Designing a minibinder for an acidic patch on a Toprim domain

How does a small protein grip a surface that water already suits so well? This site on a Toprim domain-containing protein from Candidatus Altarchaeota is rich in aspartate and glutamate, and a binder must make up for the water it strips from their charged side chains. The starting point is a helical minibinder of 63 residues. The structures are computed, so every binding outcome here is a prediction rather than a measurement.

Target sequence: MGAMKDKQDILEEFLESLDCPIIVEGRRDAEALMKLDVDEGDIVVLNKGQSLLETVEALQDCSEVIILTDMDRAGKVLRKKLLKMMGAYGIHEKRRPRELFSQLRLSHVEGL

Starting binder: PSEKEESILKAVEIAIGIAIKHPDKSWEEKEKALKEYVEEKGLSLGIYFHANRALKALKKLAQ

The two are predicted to dock like this:
Amino acid sequence: MGAMKDKQDILEEFLESLDCPIIVEGRRDAEALMKLDVDEGDIVVLNKGQSLLETVEALQDCSEVIILTDMDRAGKVLRKKLLKMMGAYGIHEKRRPRELFSQLRLSHVEGL
Amino acid sequence: PSEKEESILKAVEIAIGIAIKHPDKSWEEKEKALKEYVEEKGLSLGIYFHANRALKALKKLAQ
Repeated sequence: MGAMKDKQDILEEFLESLDCPIIVEGRRDAEALMKLDVDEGDIVVLNKGQSLLETVEALQDCSEVIILTDMDRAGKVLRKKLLKMMGAYGIHEKRRPRELFSQLRLSHVEGL
Repeated sequence: PSEKEESILKAVEIAIGIAIKHPDKSWEEKEKALKEYVEEKGLSLGIYFHANRALKALKKLAQ
């Protein structure tokens, strides 16, 4: 077995943890999640024409949001910006899905 | 109730309305009708998220 769980067990737990809006960086990330039967209505793609603040404001009716921006430096910076804006609207990050995703050792949701 | 709780209740009402108004539509067609309604009314992503999940719950109960 791997460190905690094998890859298939981690993926299953990841998918089961997706119970609030999921922010992804791009359309290919969204397509990868939809191939795994994640509902399109649960997925929020960051829009090139919309500011991060506009996206967060549109989600202010939600108590929790999942952030699945890329695991590289740029994606982590993006996550920190989102968290700061979310704090102003009382939106909390559900961290478990990103933690599980990181255990798959992929850099992008697209790589699922 | 809080503002978030009021939004969830509004979203549930929307989902029930879609289901009642479109009794002959498939669940896929009802989901499309919900998306079109949200876009037409300019409702937030948060309202859409809650309404979409409420509609999926109704689908599950109907099975």

All mutations are in the binder, and each design is built on, and compared with, the best design so far.

Q: Ile8, in the first helix, has no lasting contact with the target. Does Ile8 to Val make the binder bind better?

A: Yes, predicted binding goes up, and Val8 is kept. Valine makes no lasting contact either. Elsewhere, binder Ser44 settles against target Ala58, and binder Ile47 replaces Lys4 against target Asp61. Any effect is presumably indirect.

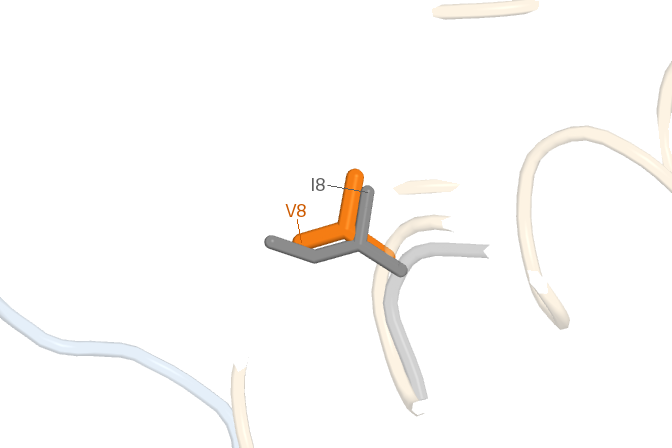
Ile8 to Val, with the old side chain gray and the new one orange; target residues, blue in close-ups, are too distant to appear here. Throughout, dashed lines are the polar contacts of just the one model drawn; the text goes by what most predictions agree on, which may be fewer bonds.

Q: Phe49, in the third helix, rests against target Cys20, Pro21 and Asp42. Would the Phe49 to Trp design bind better or worse?

A: Far worse, by prediction. The binder has no reliable placement on the target, perhaps because the larger double ring does not fit where phenylalanine sits.

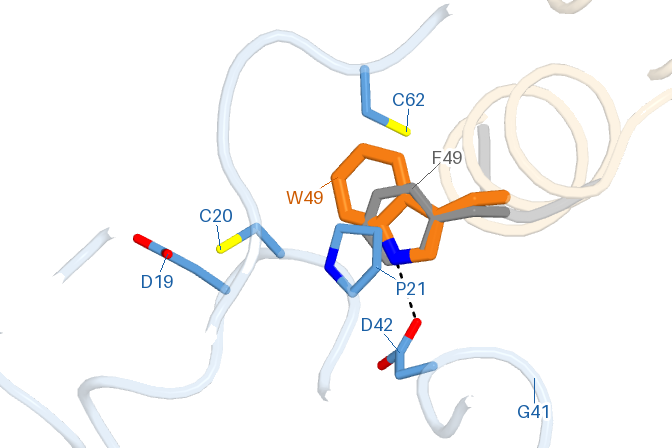
Phe49 to Trp, with target Cys20, Pro21 and Asp42.

Q: Arg53, in the third helix, forms a salt bridge with target Asp42. Would ordering Arg53 to Phe give me a better binder?

A: No, a much worse one is expected, with no dependable binding position. Phenylalanine has no charge to offer aspartate, which probably accounts for the loss.

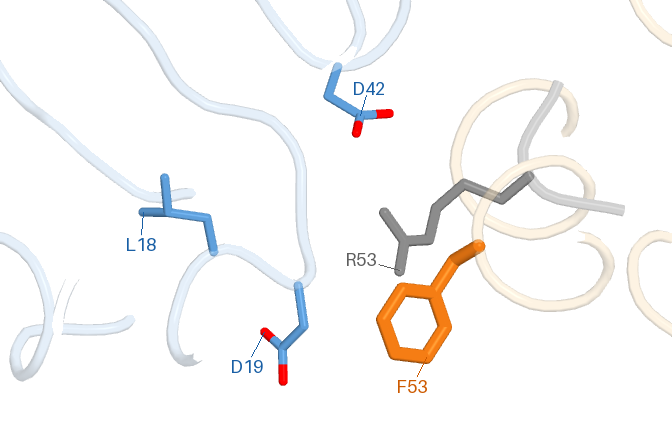
Arg53 to Phe, with target Leu18, Asp19 and Asp42.

Q: Tyr48, in the third helix, lies against target Gly41. Does Tyr48 to Glu tend to improve or spoil binding?

A: It spoils predicted binding badly, leaving the arrangement of the complex uncertain. Glycine exposes backbone that a flat ring can cover, and losing that cover is a likely cause. Adding negative charge near an acidic surface may also hurt.

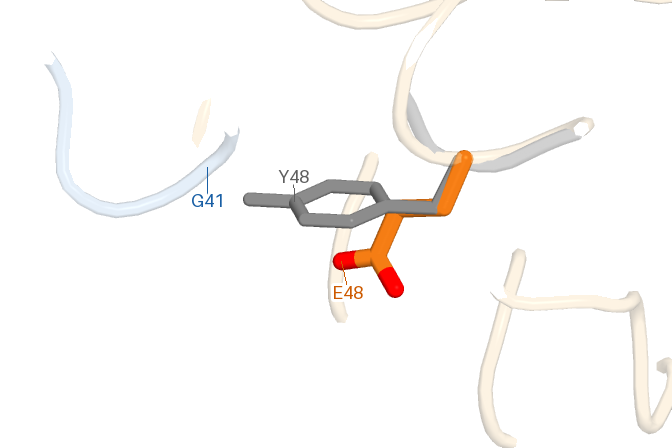
Tyr48 to Glu, overlaid on the earlier design's pose, with target Gly41.

Q: In the third helix, Asn52 hydrogen-bonds to target Asp39, while Lys56 leans on that aspartate and forms a salt bridge with it. Do Asn52 to Ser and Lys56 to Arg together weaken binding?

A: Yes, modelled binding falls sharply, and no convincing complex emerges. Both partners of target Asp39 change shape, which may disrupt their bonds even though the positive charge remains. This design alone cannot divide the blame.

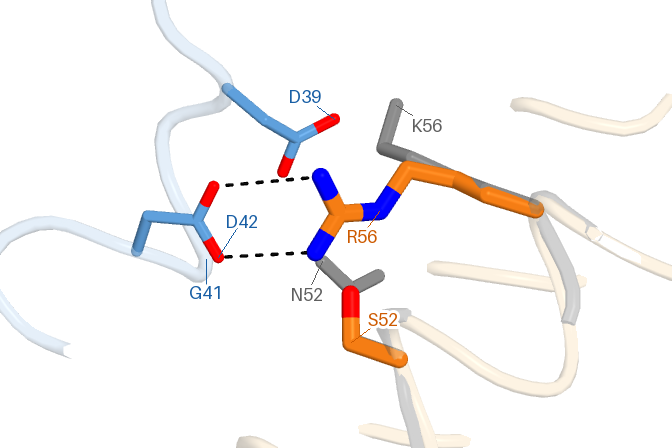
Asn52 to Ser and Lys56 to Arg, with target Asp39, Gly41 and Asp42.

Q: Back to the ring that covers target Gly41: does Tyr48 to Ser improve binding?

A: No, predicted binding is far worse, and the binder's position is again unclear. Serine is uncharged, so repulsion cannot explain both replacements. The missing ring is the likelier common cause.

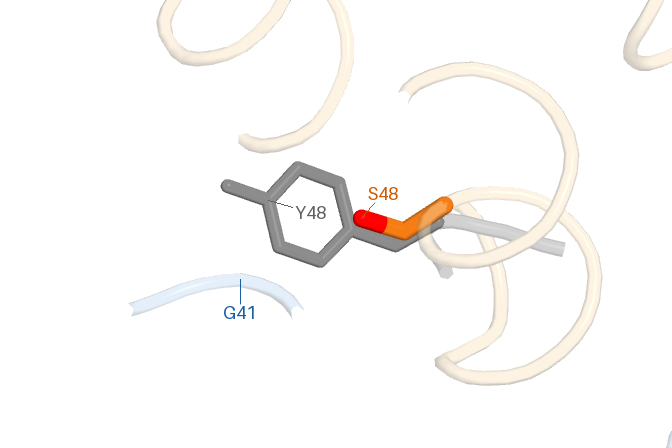
Tyr48 to Ser, with target Gly41.

Q: Would Phe49 to Leu, at the contact with target Cys20, Pro21 and Asp42, bind better or worse than the best design so far?

A: Much worse in the prediction, with no trustworthy fit. Leucine is hydrophobic but branched and smaller, which suggests that this spot depends on shape as well as oiliness.

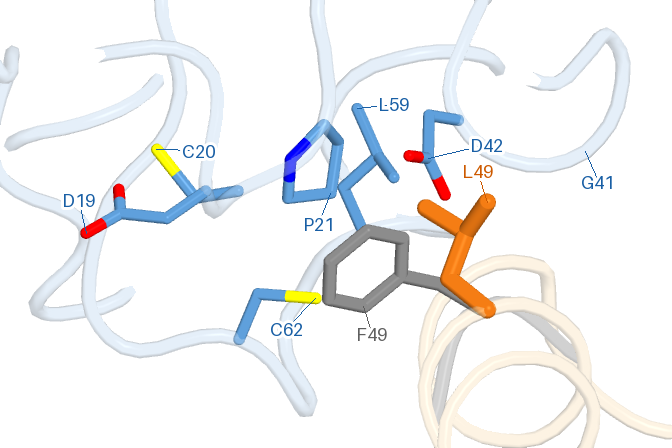
Phe49 to Leu, overlaid on the earlier design's pose, with target Cys20, Pro21 and Asp42.

Q: Binder Phe49 touches target Cys20, Pro21 and Asp42, and binder Arg53 pairs with that same aspartate. Would ordering Phe49 to Gln with Arg53 to Ala give me a better binder?

A: No, the forecast is a far worse binder that cannot be placed with confidence. An aromatic ring and a positive charge disappear together, and either loss could be responsible.

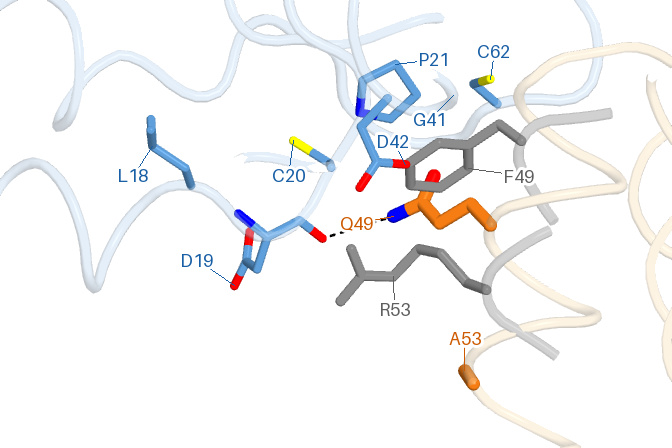
Phe49 to Gln and Arg53 to Ala, with target Asp19, Cys20, Pro21 and Asp42.

Q: Gly46, early in the third helix, shares a backbone hydrogen bond with target Ala58, and binder Arg53 bridges to target Asp42. Do Gly46 to Ala and Arg53 to Lys together improve or spoil binding?

A: They spoil computed binding severely, and the binder finds no clear seat. An added methyl group may crowd the two backbones, or lysine may lack arginine's reach. The two effects cannot be separated here.

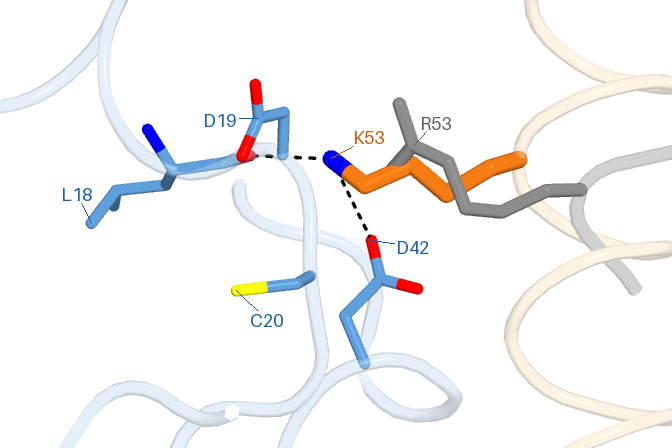
Arg53 to Lys, with target Leu18, Asp19, Cys20 and Asp42.

Q: Does Phe49 to Tyr, which adds a hydroxyl to the ring touching target Cys20, Pro21 and Asp42, weaken binding?

A: Yes, it is predicted to, though less than tryptophan or leucine does. Tyrosine keeps those contacts and adds a hydrogen bond to the backbone of target Asp19, while binder Lys4 regains contact with target Asp61. The similar ring seems to preserve the fit, but the new bond may not repay the cost of taking the hydroxyl out of water.

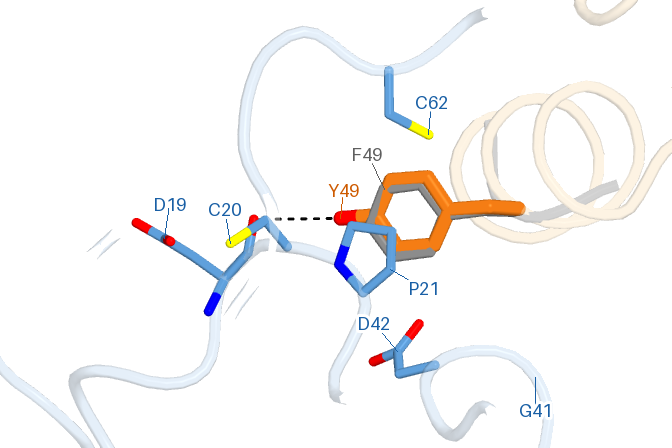
Phe49 to Tyr, with target Asp19, Cys20, Pro21 and Asp42.

Q: Ser44, in the loop before the third helix, touches target Ala58 and hydrogen-bonds to target Asp61. Does Ser44 to Gly make binding better?

A: No, modelled binding gets worse. Glycine loses the hydrogen bond and only grazes target Ala58, although binder Leu45 now reaches target Val44. Removing the side chain probably gives up contact with too little in return, and may loosen the loop.

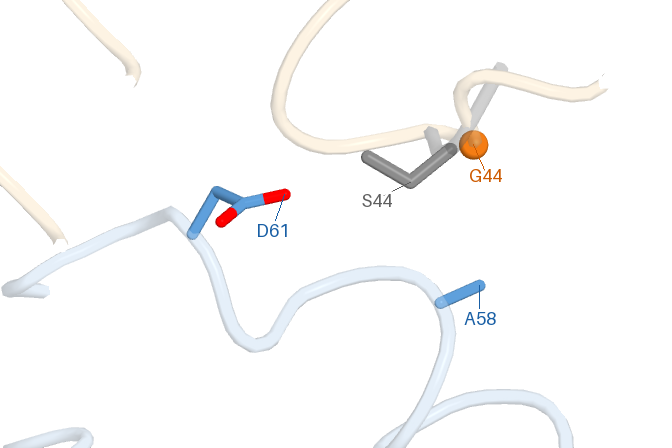
Ser44 to Gly, with target Ala58 and Asp61.

Q: Asn52 hydrogen-bonds to target Asp39. Would Asn52 to Ser on its own bind better or worse?

A: Far worse, as computed, with no well-defined complex. Serine may be too short to reach the aspartate. This mutation is enough to explain the earlier loss alongside Lys56 to Arg, whose own effect remains unknown.

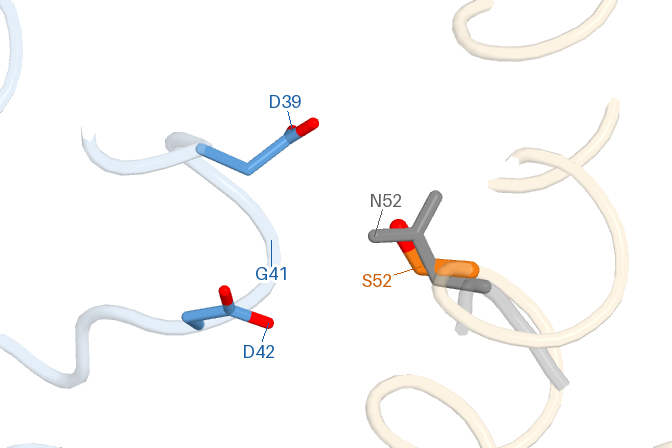
Asn52 to Ser, with target Asp39, Gly41 and Asp42.

Q: Would ordering Ser44 to Trp, replacing the serine that touches target Ala58 and bonds to target Asp61, give me a better binder?

A: Yes, a better binder is predicted, and Trp44 is carried forward. Its rings lie across target Ala58, Gln60 and Asp61. Binder Leu45 meets target Val44, and the backbones of binder Gly46 and Ile47 hydrogen-bond to target Asp61. Meanwhile, binder Lys4 loses its bonds to the backbones of target Gln60 and Tyr89, and binder Ser7 loses its bond to target Asp61. The broad contact, which glycine could not supply, plausibly outweighs the lost bonds.

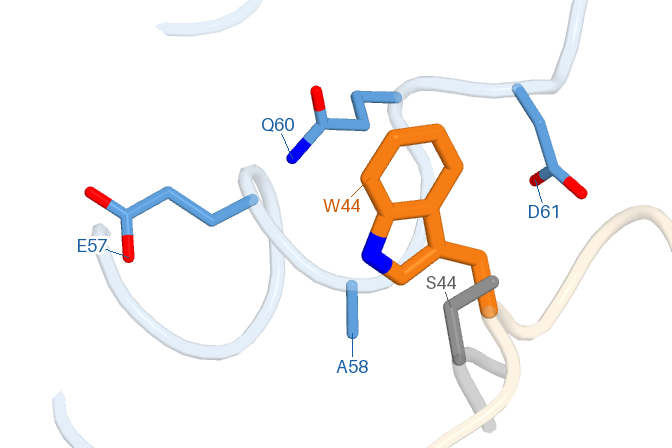
Ser44 to Trp, with target Glu57, Ala58, Gln60 and Asp61.

Q: Ser7, in the first helix, now just brushes target Asp61. Does Ser7 to Asn tend to improve or spoil binding?

A: It seems to do neither in the prediction, so Ser7 stays. Asparagine hydrogen-bonds to the backbone of target Asp61, but may merely be replacing an equally good bond to water.

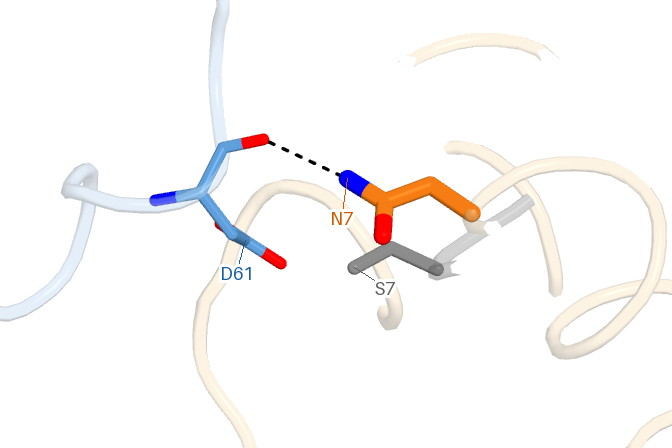
Ser7 to Asn, with target Asp61.

Q: Ile47, in the third helix, hydrogen-bonds through its backbone to target Asp61. Does Ile47 to Met weaken binding?

A: No, it strengthens predicted binding, and Met47 is kept. Methionine itself hardly meets target Asp61, but binder Lys4 recovers its bonds to the backbones of target Gln60 and Tyr89, and binder Ser7 its bond to target Asp61. In exchange, binder Trp44 no longer rests on that aspartate, binder Gly46 no longer bonds to it, and binder Phe49 loses a contact with target Asp19. The gain may come from a small shift in how the binder sits.

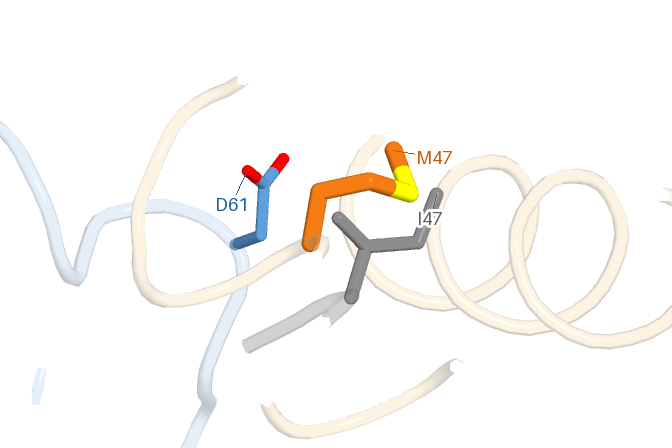
Ile47 to Met, with target Asp61.

Q: Lys56 lies against target Asp39 and pairs with its charge. Does Lys56 to Phe make the binder bind better?

A: No, expected binding drops steeply, and no credible docking position remains. A nonpolar ring cannot form the salt bridge, which is the likely reason.

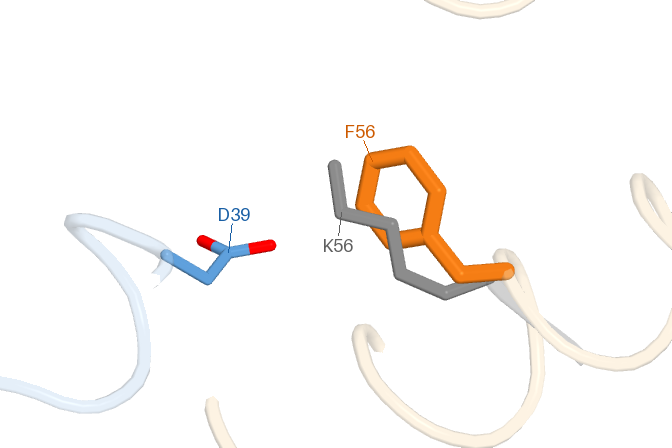
Lys56 to Phe, overlaid on the earlier design's pose, with target Asp39.

Q: Ile20, in the first helix, makes no consistent target contact. Would the Ile20 to Leu design bind better or worse?

A: Neither; predicted binding is about the same, and Ile20 stays. Leucine also has no consistent contact, so this mild swap probably leaves the interface undisturbed.

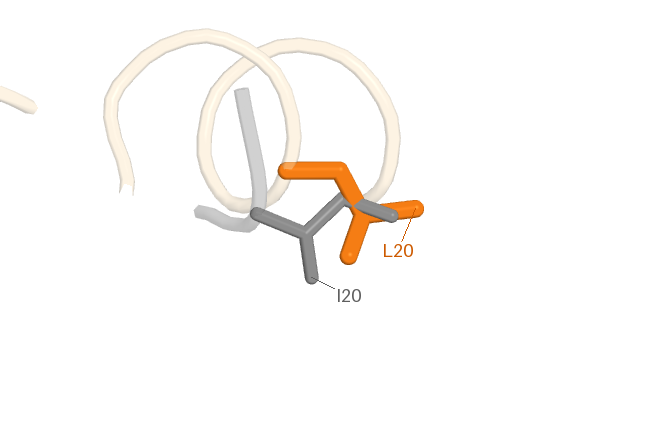
Ile20 to Leu, with no target residue near enough to show.

Q: In the third helix, Leu45 touches target Val44, Ala58 and Leu59 and shares a backbone hydrogen bond with that alanine, while binder Leu58 has no lasting target contact. Would ordering Leu45 to Val with Leu58 to Ile give me a better binder?

A: Yes, by prediction, and both are kept. Val45 retains the backbone bond and contact with target Ala58 but lets go of target Val44 and Leu59. Binder Ile58 stays off the interface, and binder Arg53 gains contact with target Asp19. These contacts do not clearly explain the gain, and neither mutation can be credited alone.

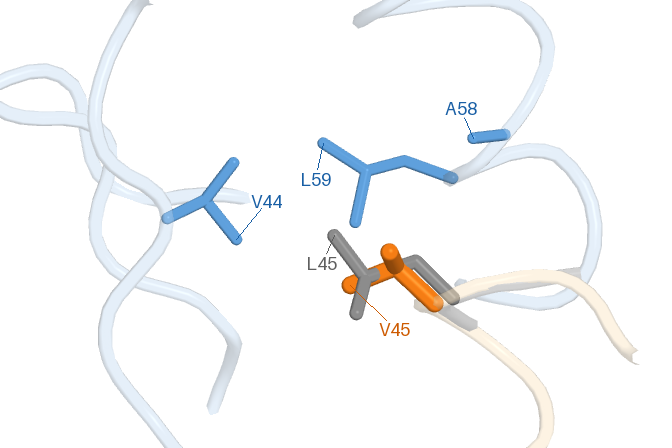
Leu45 to Val, with target Val44, Ala58 and Leu59.

That design is the best overall and is predicted to bind far better than the start, with a confidently modelled interface. It carries Ile8 to Val, Ser44 to Trp, Leu45 to Val, Ile47 to Met and Leu58 to Ile.

Final binder: PSEKEESVLKAVEIAIGIAIKHPDKSWEEKEKALKEYVEEKGLWVGMYFHANRALKAIKKLAQ

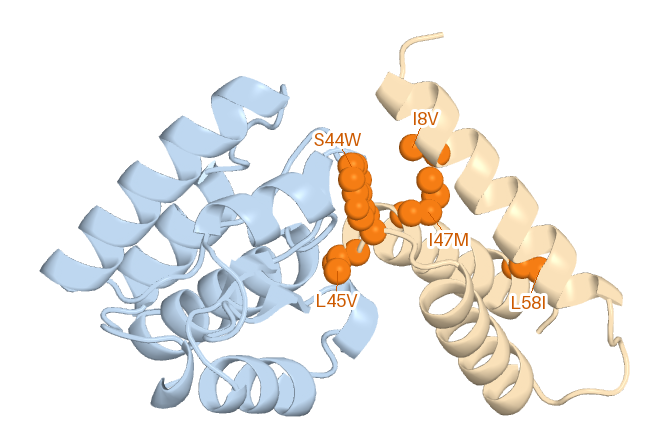
The final complex, with the target pale blue, the binder pale orange and the side chains that differ from the start as orange spheres.

The predictions favor a binder whose third helix carries most of the interface. Its middle needs aromatic rings: Tyr48 over target Gly41, and Phe49 against target Cys20, Pro21 and Asp42. Further along, it needs partners for the acids, with Asn52 donating a hydrogen bond to target Asp39, Lys56 pairing with the same residue, and Arg53 pairing with target Asp42.

Near the start of that helix, the predictions favor a broad ring at binder position 44, where tryptophan finally covers target Glu57, Ala58 and Gln60. The backbones of binder Val45 and Gly46 bond to target Ala58, making glycine the cautious choice at 46. Methionine is preferred to isoleucine at 47, and its backbone bonds to target Asp61 in the final model. Binder His50 and Ser7 also hydrogen-bond to that aspartate, while binder Lys4 bonds to the backbones of target Gln60, Cys62 and Tyr89.

The changes to avoid, by these predictions, are removing the ring at 48, enlarging, replacing or hydroxylating the ring at 49, shortening Asn52, trading the positive charge at 53 or 56 for a nonpolar ring, and stripping the side chain from 44. The computed gains come from keeping those anchors while adjusting the loop, the first turn of the third helix and residues away from the interface.